Editing an antibody against biotin carboxyl carrier protein

The starting design is an antibody Fv modelled against a loop and neighbouring strands of the biotin carboxyl carrier protein of acetyl-CoA carboxylase from Lactobacillaceae. Every structure and binding effect described here is computed rather than measured.

Target sequence: MQAETLEKIMQAFEDGDTREFELNDGDFHLYLSKNKHVRPKETKVSEAPTMPAAMPTQPAAQSAQPTTHSIMAPLVGTVYLQPKLGAKPYVQVGDQVKVGQVVCVIEAMKMMTEVKSKINGTVKQIAVEDEQLVEVDQPLFEIEPA

Starting design: VH: QVQLQQSGAELVKPGASVKLSCKASGYSSARYSNYWVKQRPGQGLEWIGEIIVFLDTTNFNEKFKSKATLTVDKSSSTAYMQLSSLTSEDSAVYYCTRLEKVFYWGQGTLVTVSA VL: DIQMTQSPASLSVSVGETVTITCRASENINKYLAWYQQKQGKSPQLLVYAASNLADGVPSRFSGSGSGTQYSLKINSLQSEDFGSYYCQHYKGDTTTFGGGTKLEIK

Backbone model:
Amino acid sequence: MQAETLEKIMQAFEDGDTREFELNDGDFHLYLSKNKHVRPKETKVSEAPTMPAAMPTQPAAQSAQPTTHSIMAPLVGTVYLQPKLGAKPYVQVGDQVKVGQVVCVIEAMKMMTEVKSKINGTVKQIAVEDEQLVEVDQPLFEIEPA
Amino acid sequence: QVQLQQSGAELVKPGASVKLSCKASGYSSARYSNYWVKQRPGQGLEWIGEIIVFLDTTNFNEKFKSKATLTVDKSSSTAYMQLSSLTSEDSAVYYCTRLEKVFYWGQGTLVTVSA
Amino acid sequence: DIQMTQSPASLSVSVGETVTITCRASENINKYLAWYQQKQGKSPQLLVYAASNLADGVPSRFSGSGSGTQYSLKINSLQSEDFGSYYCQHYKGDTTTFGGGTKLEIK
């Protein structure tokens, strides 16, 4: 990296309202912060960026996998995969599901929210356990479209 | 942590009906089922039926379908069982139970059917 | 309905002995099985749920095991307070059934 470019970056950072800036350019790493406390656990993995992700052809290739649709948690709460303990679950891996079909419920503040499939397809994976606490946008199910 | 308090003993005549209650306290889950269980003197435990409260769905032991009616008042957290057309064979202790993560049991209600 | 066959119906044993009670389900109940102890004149008390999990406050001399259609309750080093009746219960699906019970008596 040229010294002029670095100076411009530092000047722009100093003049602007940006509070953190991080740059990785080959072996060069730059981190700038105006925060009172430096970010304590940025897990910049030195091995992560050298991924063979330059390998556009993976054997389990992402684009060769069936397109899956993740059903995400719409709210934080406790997920229930069955209407009572011991009952048949709403869905199991391998089941066909239709648009609007209830796949689980989430309890928050004593209120039950039905989670429904937005597509027709086959349940490929259930990523949560009964009575598990989940967060907003946590993956719950993987559905292979029909 | 769930406590179930059942109504007091009943002495009733043949042919009458009786309504038993079971009030829950200390519960933490909206997903639960209320069961009812019969035990005649010196005999084993017999499942009568249940309400799955979230679904408002009942399941019965076929033997009791015409004998028992199950309801729940969600606002008071109280389950009810009405027993109809009582005979001496209905003389028993009746337990309520609640399934959340584990089973909780009430103390039982003695029903005595006597002319 | 799923039938539960509990054995033995009664047992006469001494304090300090080890006891095993069995339940067989007419079909796979996927470990949806509970064990209860009932002392005379009292309500049943949960001992084991999900086939092998001890309920809170239950002494470690009790243990549950099994899968599929075959389940057992074991009581090691039997104590005087352990005499009474024992029941298994399945809770798979839309019904539940109790076993016929086992009366555990002092020899």

The prefixes H: and L: mark the binder's heavy and light chains, and target residues have no prefix. Numbering is sequential along each chain, following no antibody scheme.

H:Arg31 lies against Tyr80, Pro83 and Lys84, and H:Glu50 forms a salt bridge with Lys84. H:Phe54 covers Val105 and Met112, while H:Leu99 and L:Tyr32 meet Leu85. Each step edits the template, meaning the best design so far.

1. What happens if we shorten H:isoleucine 52 to valine, where it rests against Lys84? The edit is predicted to be tolerated, without gain, so the template stays. Valine still reaches Lys84, which may be enough, although that lysine loses its contact with H:Arg31 and its hydrogen bond with H:Tyr35.

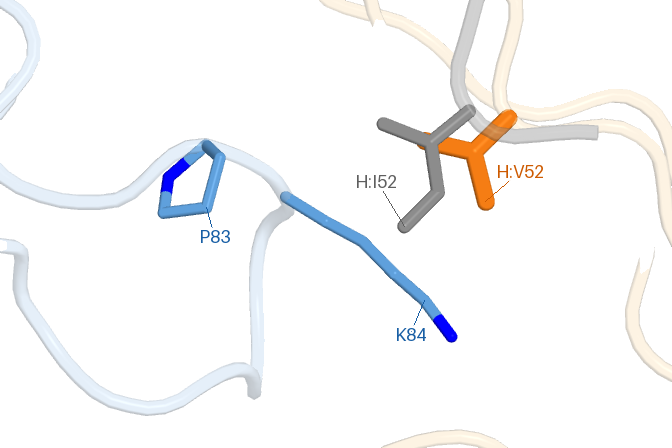
H:isoleucine 52 to valine, with the old side chain gray, the new one orange, and target residues Pro83 and Lys84 blue. Throughout, dashed lines are the polar contacts of just the one model drawn; the text goes by what most predictions agree on, which may be fewer bonds.

2. How about L:glycine 93 to aspartate, where the backbone hydrogen-bonds to Lys84 and Gly86? Computed binding goes down, and glycine stays. The variant has no reliable pose, but a backbone lying this close to the target may leave little room for a charged side chain.

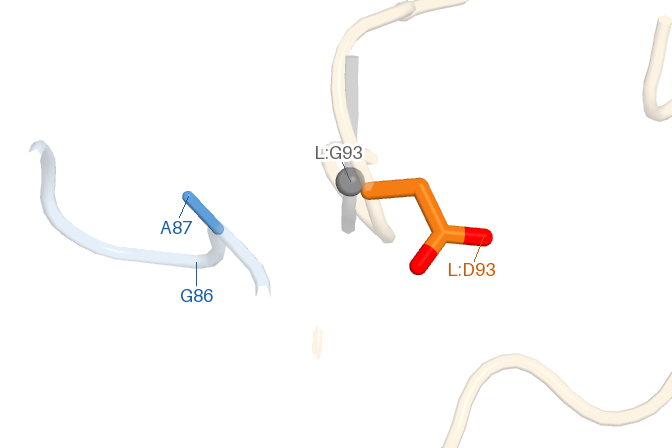
L:glycine 93 to aspartate near Gly86 and Ala87, with the variant laid onto the earlier pose.

3. H:Phe54 sits on Val105 and Met112, so what comes of changing H:phenylalanine 54 to tyrosine? Predicted binding is about the same, and the template keeps phenylalanine. Tyrosine touches Pro83 and Met112 and hydrogen-bonds to Tyr90 and the Pro83 backbone. It leaves Val105, however, and H:Leu55 comes off Pro83, so gains and losses plausibly cancel.

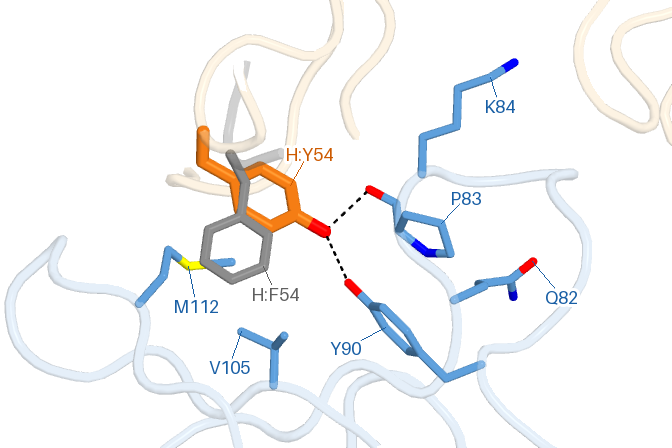
H:phenylalanine 54 to tyrosine among Pro83, Tyr90, Val105 and Met112, with the old binder laid onto the new pose.

4. What if H:arginine 31 to tyrosine comes together with L:lysine 92 to tyrosine? The arginine touches Tyr80, Pro83 and Lys84, hydrogen-bonds to the Gln82 backbone and forms salt bridges with Asp130 and Glu131, while the lysine only grazes Gly86. Predicted affinity rises, and both edits enter the template. H:Tyr31 gives up the salt bridges but keeps the other contacts, adding Met112 and hydrogen bonds to the Gln82 side chain and the backbones of Lys84 and Leu85. Nearby, H:Ser29 switches from Tyr80 to Glu107 and H:Phe54 gains Pro83. L:Tyr92 still only grazes Gly86. The fit of H:Tyr31 against the loop is a plausible explanation, but this step cannot separate the two edits.

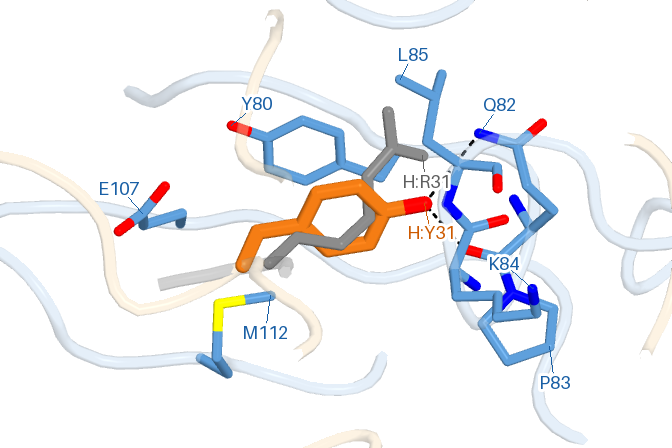
H:arginine 31 to tyrosine among Tyr80, Gln82, Pro83, Lys84, Leu85 and Met112.

5. With H:Ile52 leaning on positively charged Lys84, what does H:isoleucine 52 to glutamate do? Predicted binding is far weaker, so isoleucine remains. No dependable pose emerges. Lys84 already has H:Glu50 as a partner, and a second acid may repel that glutamate while removing hydrophobic contact with the lysine's carbon chain.

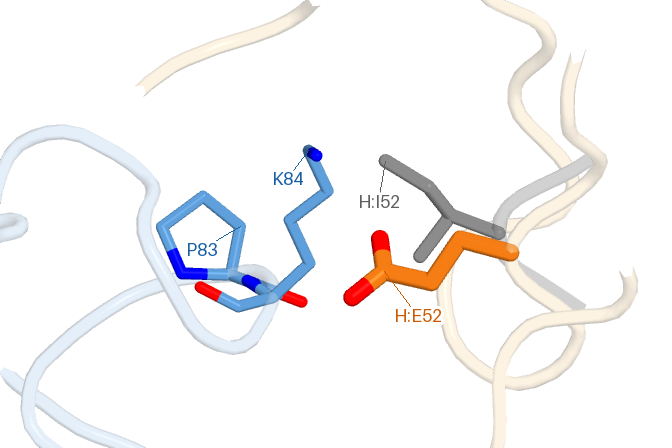
H:isoleucine 52 to glutamate beside Pro83 and Lys84, with the variant laid onto the earlier pose.

6. Does it matter if we change H:leucine 99 to isoleucine, its isomer, at the contact with Leu85? The edit is predicted to be severely damaging and is dropped. The variant cannot be placed with confidence. Isoleucine branches closer to the backbone, and this position may not accommodate that shape.

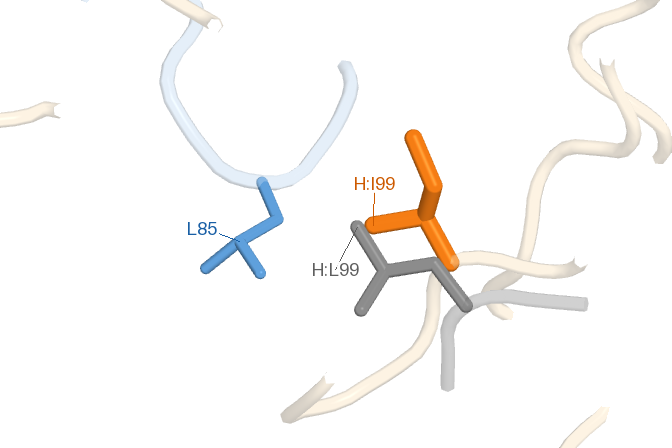
H:leucine 99 to isoleucine beside Leu85.

7. H:Ala30 touches Lys110 and Met112 and hydrogen-bonds to Glu107 through its backbone. What would you expect from H:alanine 30 to phenylalanine? Predicted affinity falls, and alanine is kept. The new pose is uncertain, but a bulky ring could push the backbone away from Glu107.

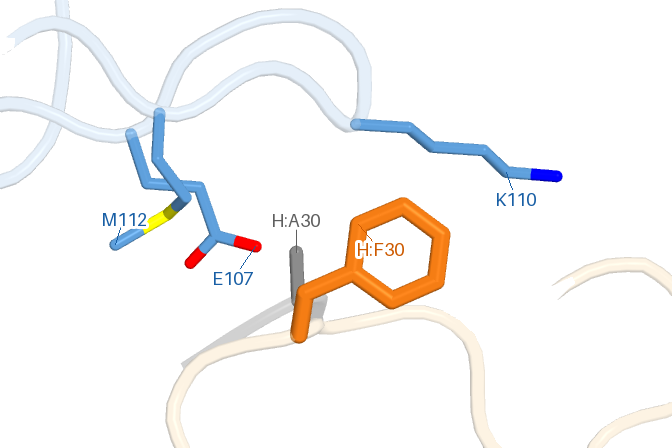
H:alanine 30 to phenylalanine with Glu107, Lys110 and Met112.

8. What follows from H:tyrosine 31 to glycine, given that the tyrosine contacts Tyr80, Met112 and the loop from Gln82 to Leu85? Computed binding goes down sharply, and the template is unchanged. No trustworthy pose is found. Glycine offers neither the ring's packing nor the hydroxyl's hydrogen bonds, and it may also loosen the binder's loop.

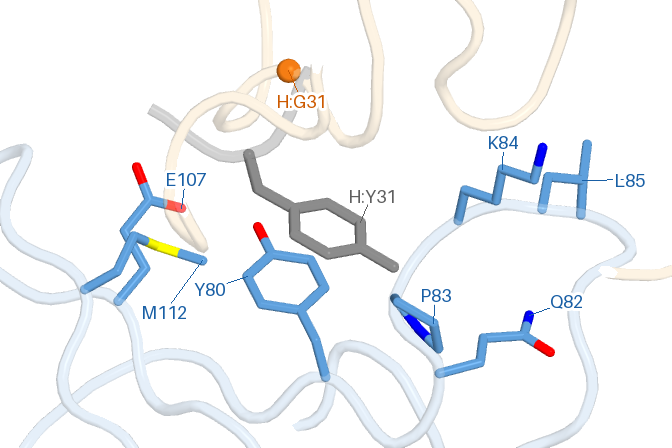
H:tyrosine 31 to glycine among Tyr80, Gln82, Pro83, Lys84, Leu85 and Met112.

9. How does L:tyrosine 32 to aspartate fare, where the ring lies over Leu85 and Gly86? The variant is expected to be a weaker binder and is set aside. Aspartate loses Leu85 and scarcely reaches Gly86, probably because it is too short and polar to cover this nonpolar surface.

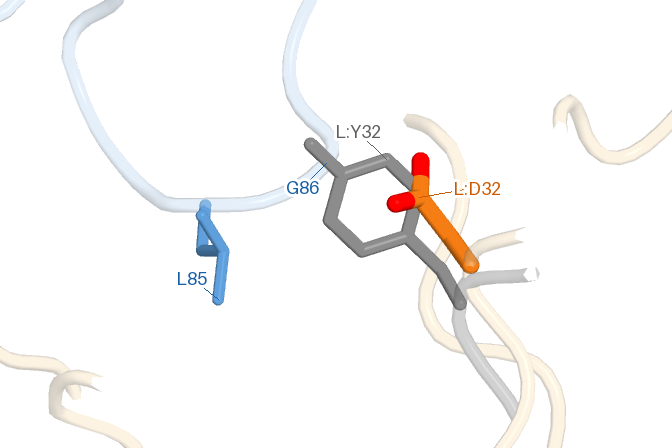
L:tyrosine 32 to aspartate beside Leu85 and Gly86.

10. H:Phe54 now rests on Pro83, Val105 and Met112. What does H:phenylalanine 54 to methionine bring? Predicted affinity falls steeply, so phenylalanine stays. There is no secure pose to inspect. Since tyrosine is tolerated here, the patch seems to favor a flat, rigid ring over a flexible hydrophobic chain.

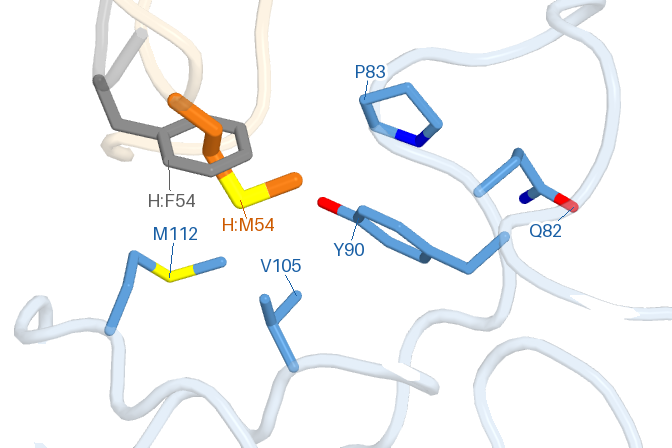
H:phenylalanine 54 to methionine among Pro83, Tyr90, Val105 and Met112.

11. Back where H:Leu99 meets Leu85, what about H:leucine 99 to tryptophan? This design is expected to be a much weaker binder and is discarded. Its placement on the target is unresolved, but the large indole probably needs more room than the site offers.

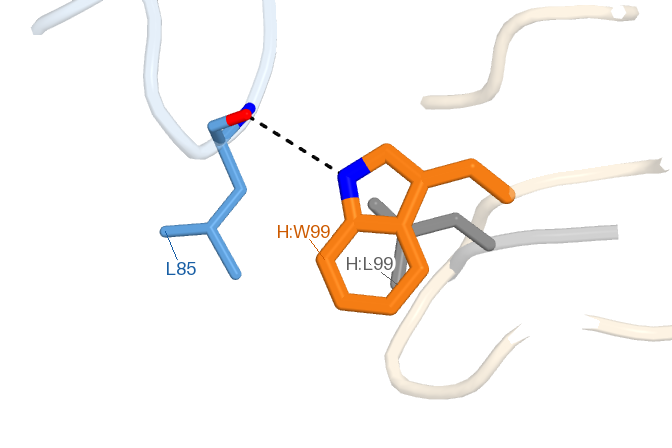
H:leucine 99 to tryptophan beside Leu85.

12. And H:leucine 99 to glutamine, at that same contact with Leu85? The edit is predicted to be advantageous and joins the template. Glutamine replaces the hydrophobic contact with a hydrogen bond to the Leu85 backbone. H:Tyr31 also settles against Gln82, while L:Gly93 loses its bond to Lys84. Like leucine, glutamine is moderate in size and unbranched at its first side-chain carbon, so it probably fits the space while exploiting the polar backbone that even a hydrophobic target residue offers.

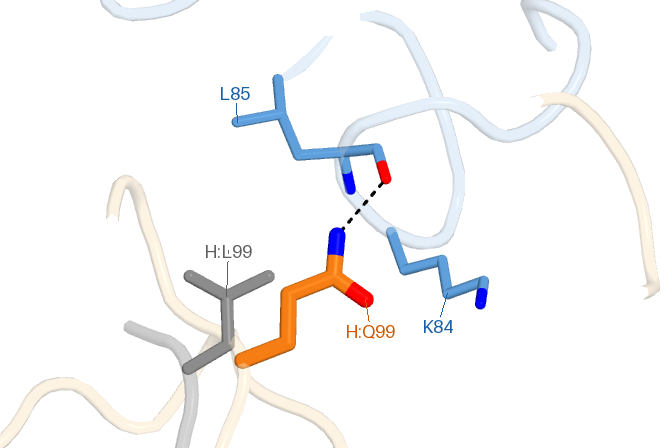
H:leucine 99 to glutamine with Lys84 and Leu85.

13. What is the effect of H:tyrosine 31 to proline, replacing the side chain that engages Tyr80, Met112 and Gln82 through Leu85? Predicted binding is much weaker, and tyrosine is retained. Proline touches Tyr80, Pro83 and Val105 but makes none of tyrosine's hydrogen bonds. H:Ser29 and H:Ala30 also trade their bonds to Glu107 for contacts with Tyr80, suggesting that proline shifts the binder's loop.

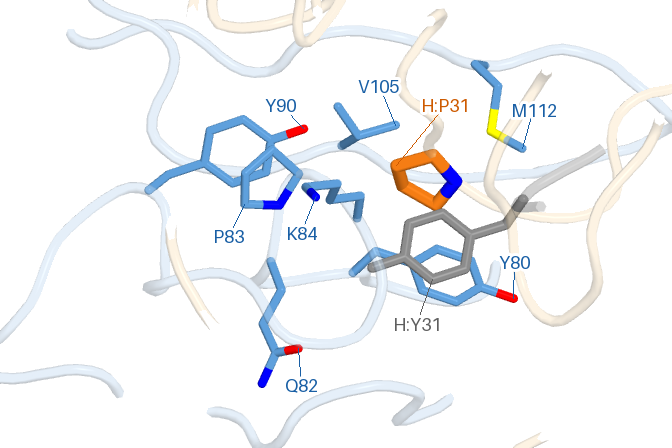
H:tyrosine 31 to proline among Tyr80, Gln82, Pro83, Lys84, Val105 and Met112.

14. H:Leu55 lies against Pro83, so where does H:leucine 55 to glutamate lead? Computed binding goes up, and this becomes the template. Glutamate hydrogen-bonds to Tyr90, while H:Ile52 picks up the contact with Pro83. The likely benefit is a new partner for the Tyr90 hydroxyl with the proline still covered.

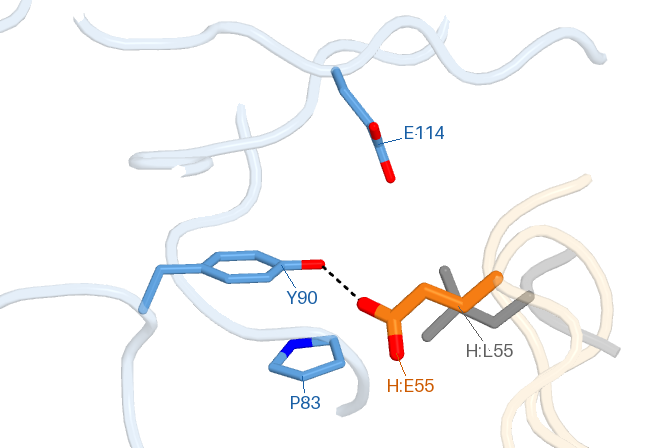
H:leucine 55 to glutamate with Pro83, Tyr90 and Glu114.

15. What do you make of H:tyrosine 27 to phenylalanine, at a residue that only brushes Lys110? Predicted binding is stronger, and the edit is carried forward. Phenylalanine makes the same marginal contact, so the contacts do not explain the gain.

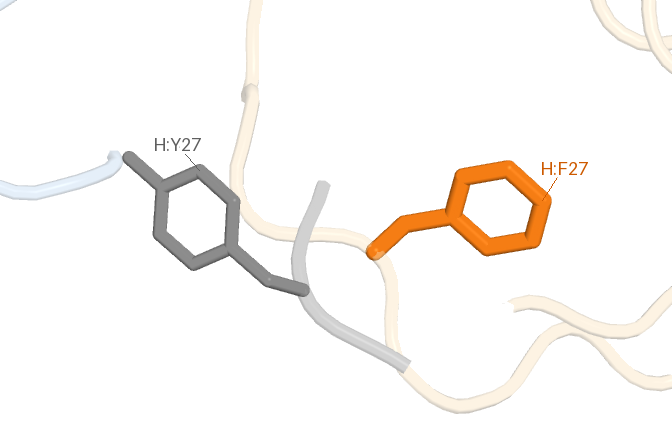
H:tyrosine 27 to phenylalanine, with the old binder laid onto the new pose and no target residue close enough to draw.

16. H:Ser28 by now only skims Glu107 and Lys110. How does H:serine 28 to threonine turn out? Predicted affinity holds about level, and the template keeps serine. Threonine skims the same residues, so its extra methyl group apparently finds little to do.

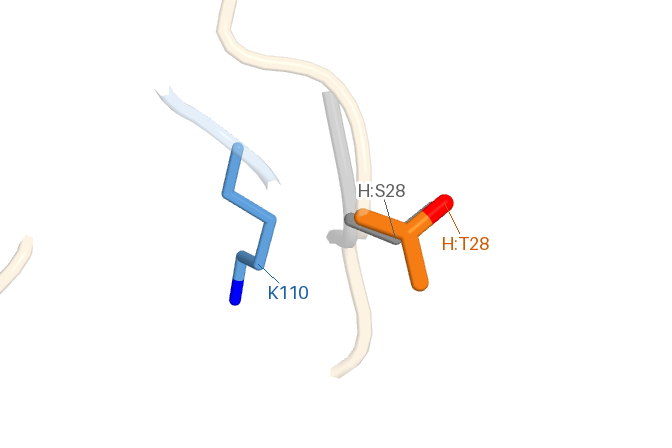
H:serine 28 to threonine near Lys110.

The best design is the template from step 15, which has a confidently modelled interface and is expected to be a far stronger binder than the start. It carries H:tyrosine 27 to phenylalanine, H:arginine 31 to tyrosine, H:leucine 55 to glutamate, H:leucine 99 to glutamine and L:lysine 92 to tyrosine.

Final design: VH: QVQLQQSGAELVKPGASVKLSCKASGFSSAYYSNYWVKQRPGQGLEWIGEIIVFEDTTNFNEKFKSKATLTVDKSSSTAYMQLSSLTSEDSAVYYCTRQEKVFYWGQGTLVTVSA VL: DIQMTQSPASLSVSVGETVTITCRASENINKYLAWYQQKQGKSPQLLVYAASNLADGVPSRFSGSGSGTQYSLKINSLQSEDFGSYYCQHYYGDTTTFGGGTKLEIK

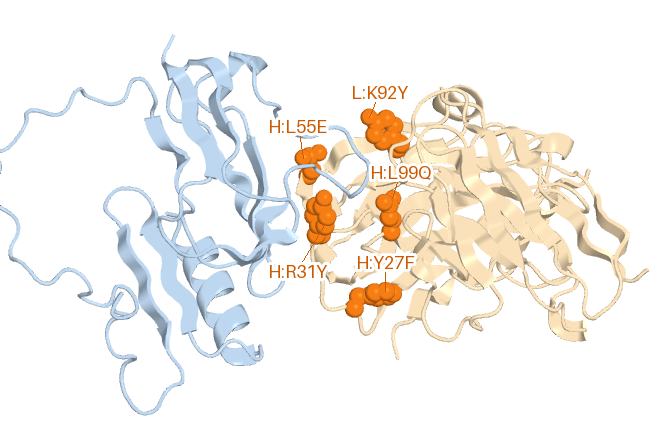
The whole final complex, with the target pale blue, the binder pale orange and the side chains that differ from the start as orange spheres.

What, then, does this target want? The predictions favor a binder that both covers the loop from Gln82 to Gly86 and hydrogen-bonds to its backbone. H:Tyr31 does both, H:Gln99 and L:Gly93 add hydrogen bonds, and the ring of L:Tyr32 covers Leu85 and Gly86. Around that core, they favor an aromatic ring at H:54 facing Pro83 and Met112, an aliphatic residue at H:52 beside the salt bridge from H:Glu50 to Lys84, a small residue at H:30 near Glu107, and glutamate at H:55 for Tyr90. H:Phe27 is favored for unclear reasons, and the separate contribution of L:Tyr92 is unknown.

The predictions disfavor glycine or proline at H:31, methionine at H:54, a bulky ring at H:30 or H:99, and branching next to the backbone at H:99. Acidic side chains depend on their setting: glutamate is predicted to help at H:55, where it finds a partner, but acids are predicted to be damaging at H:52, L:32 and L:93, directly against the target's loop.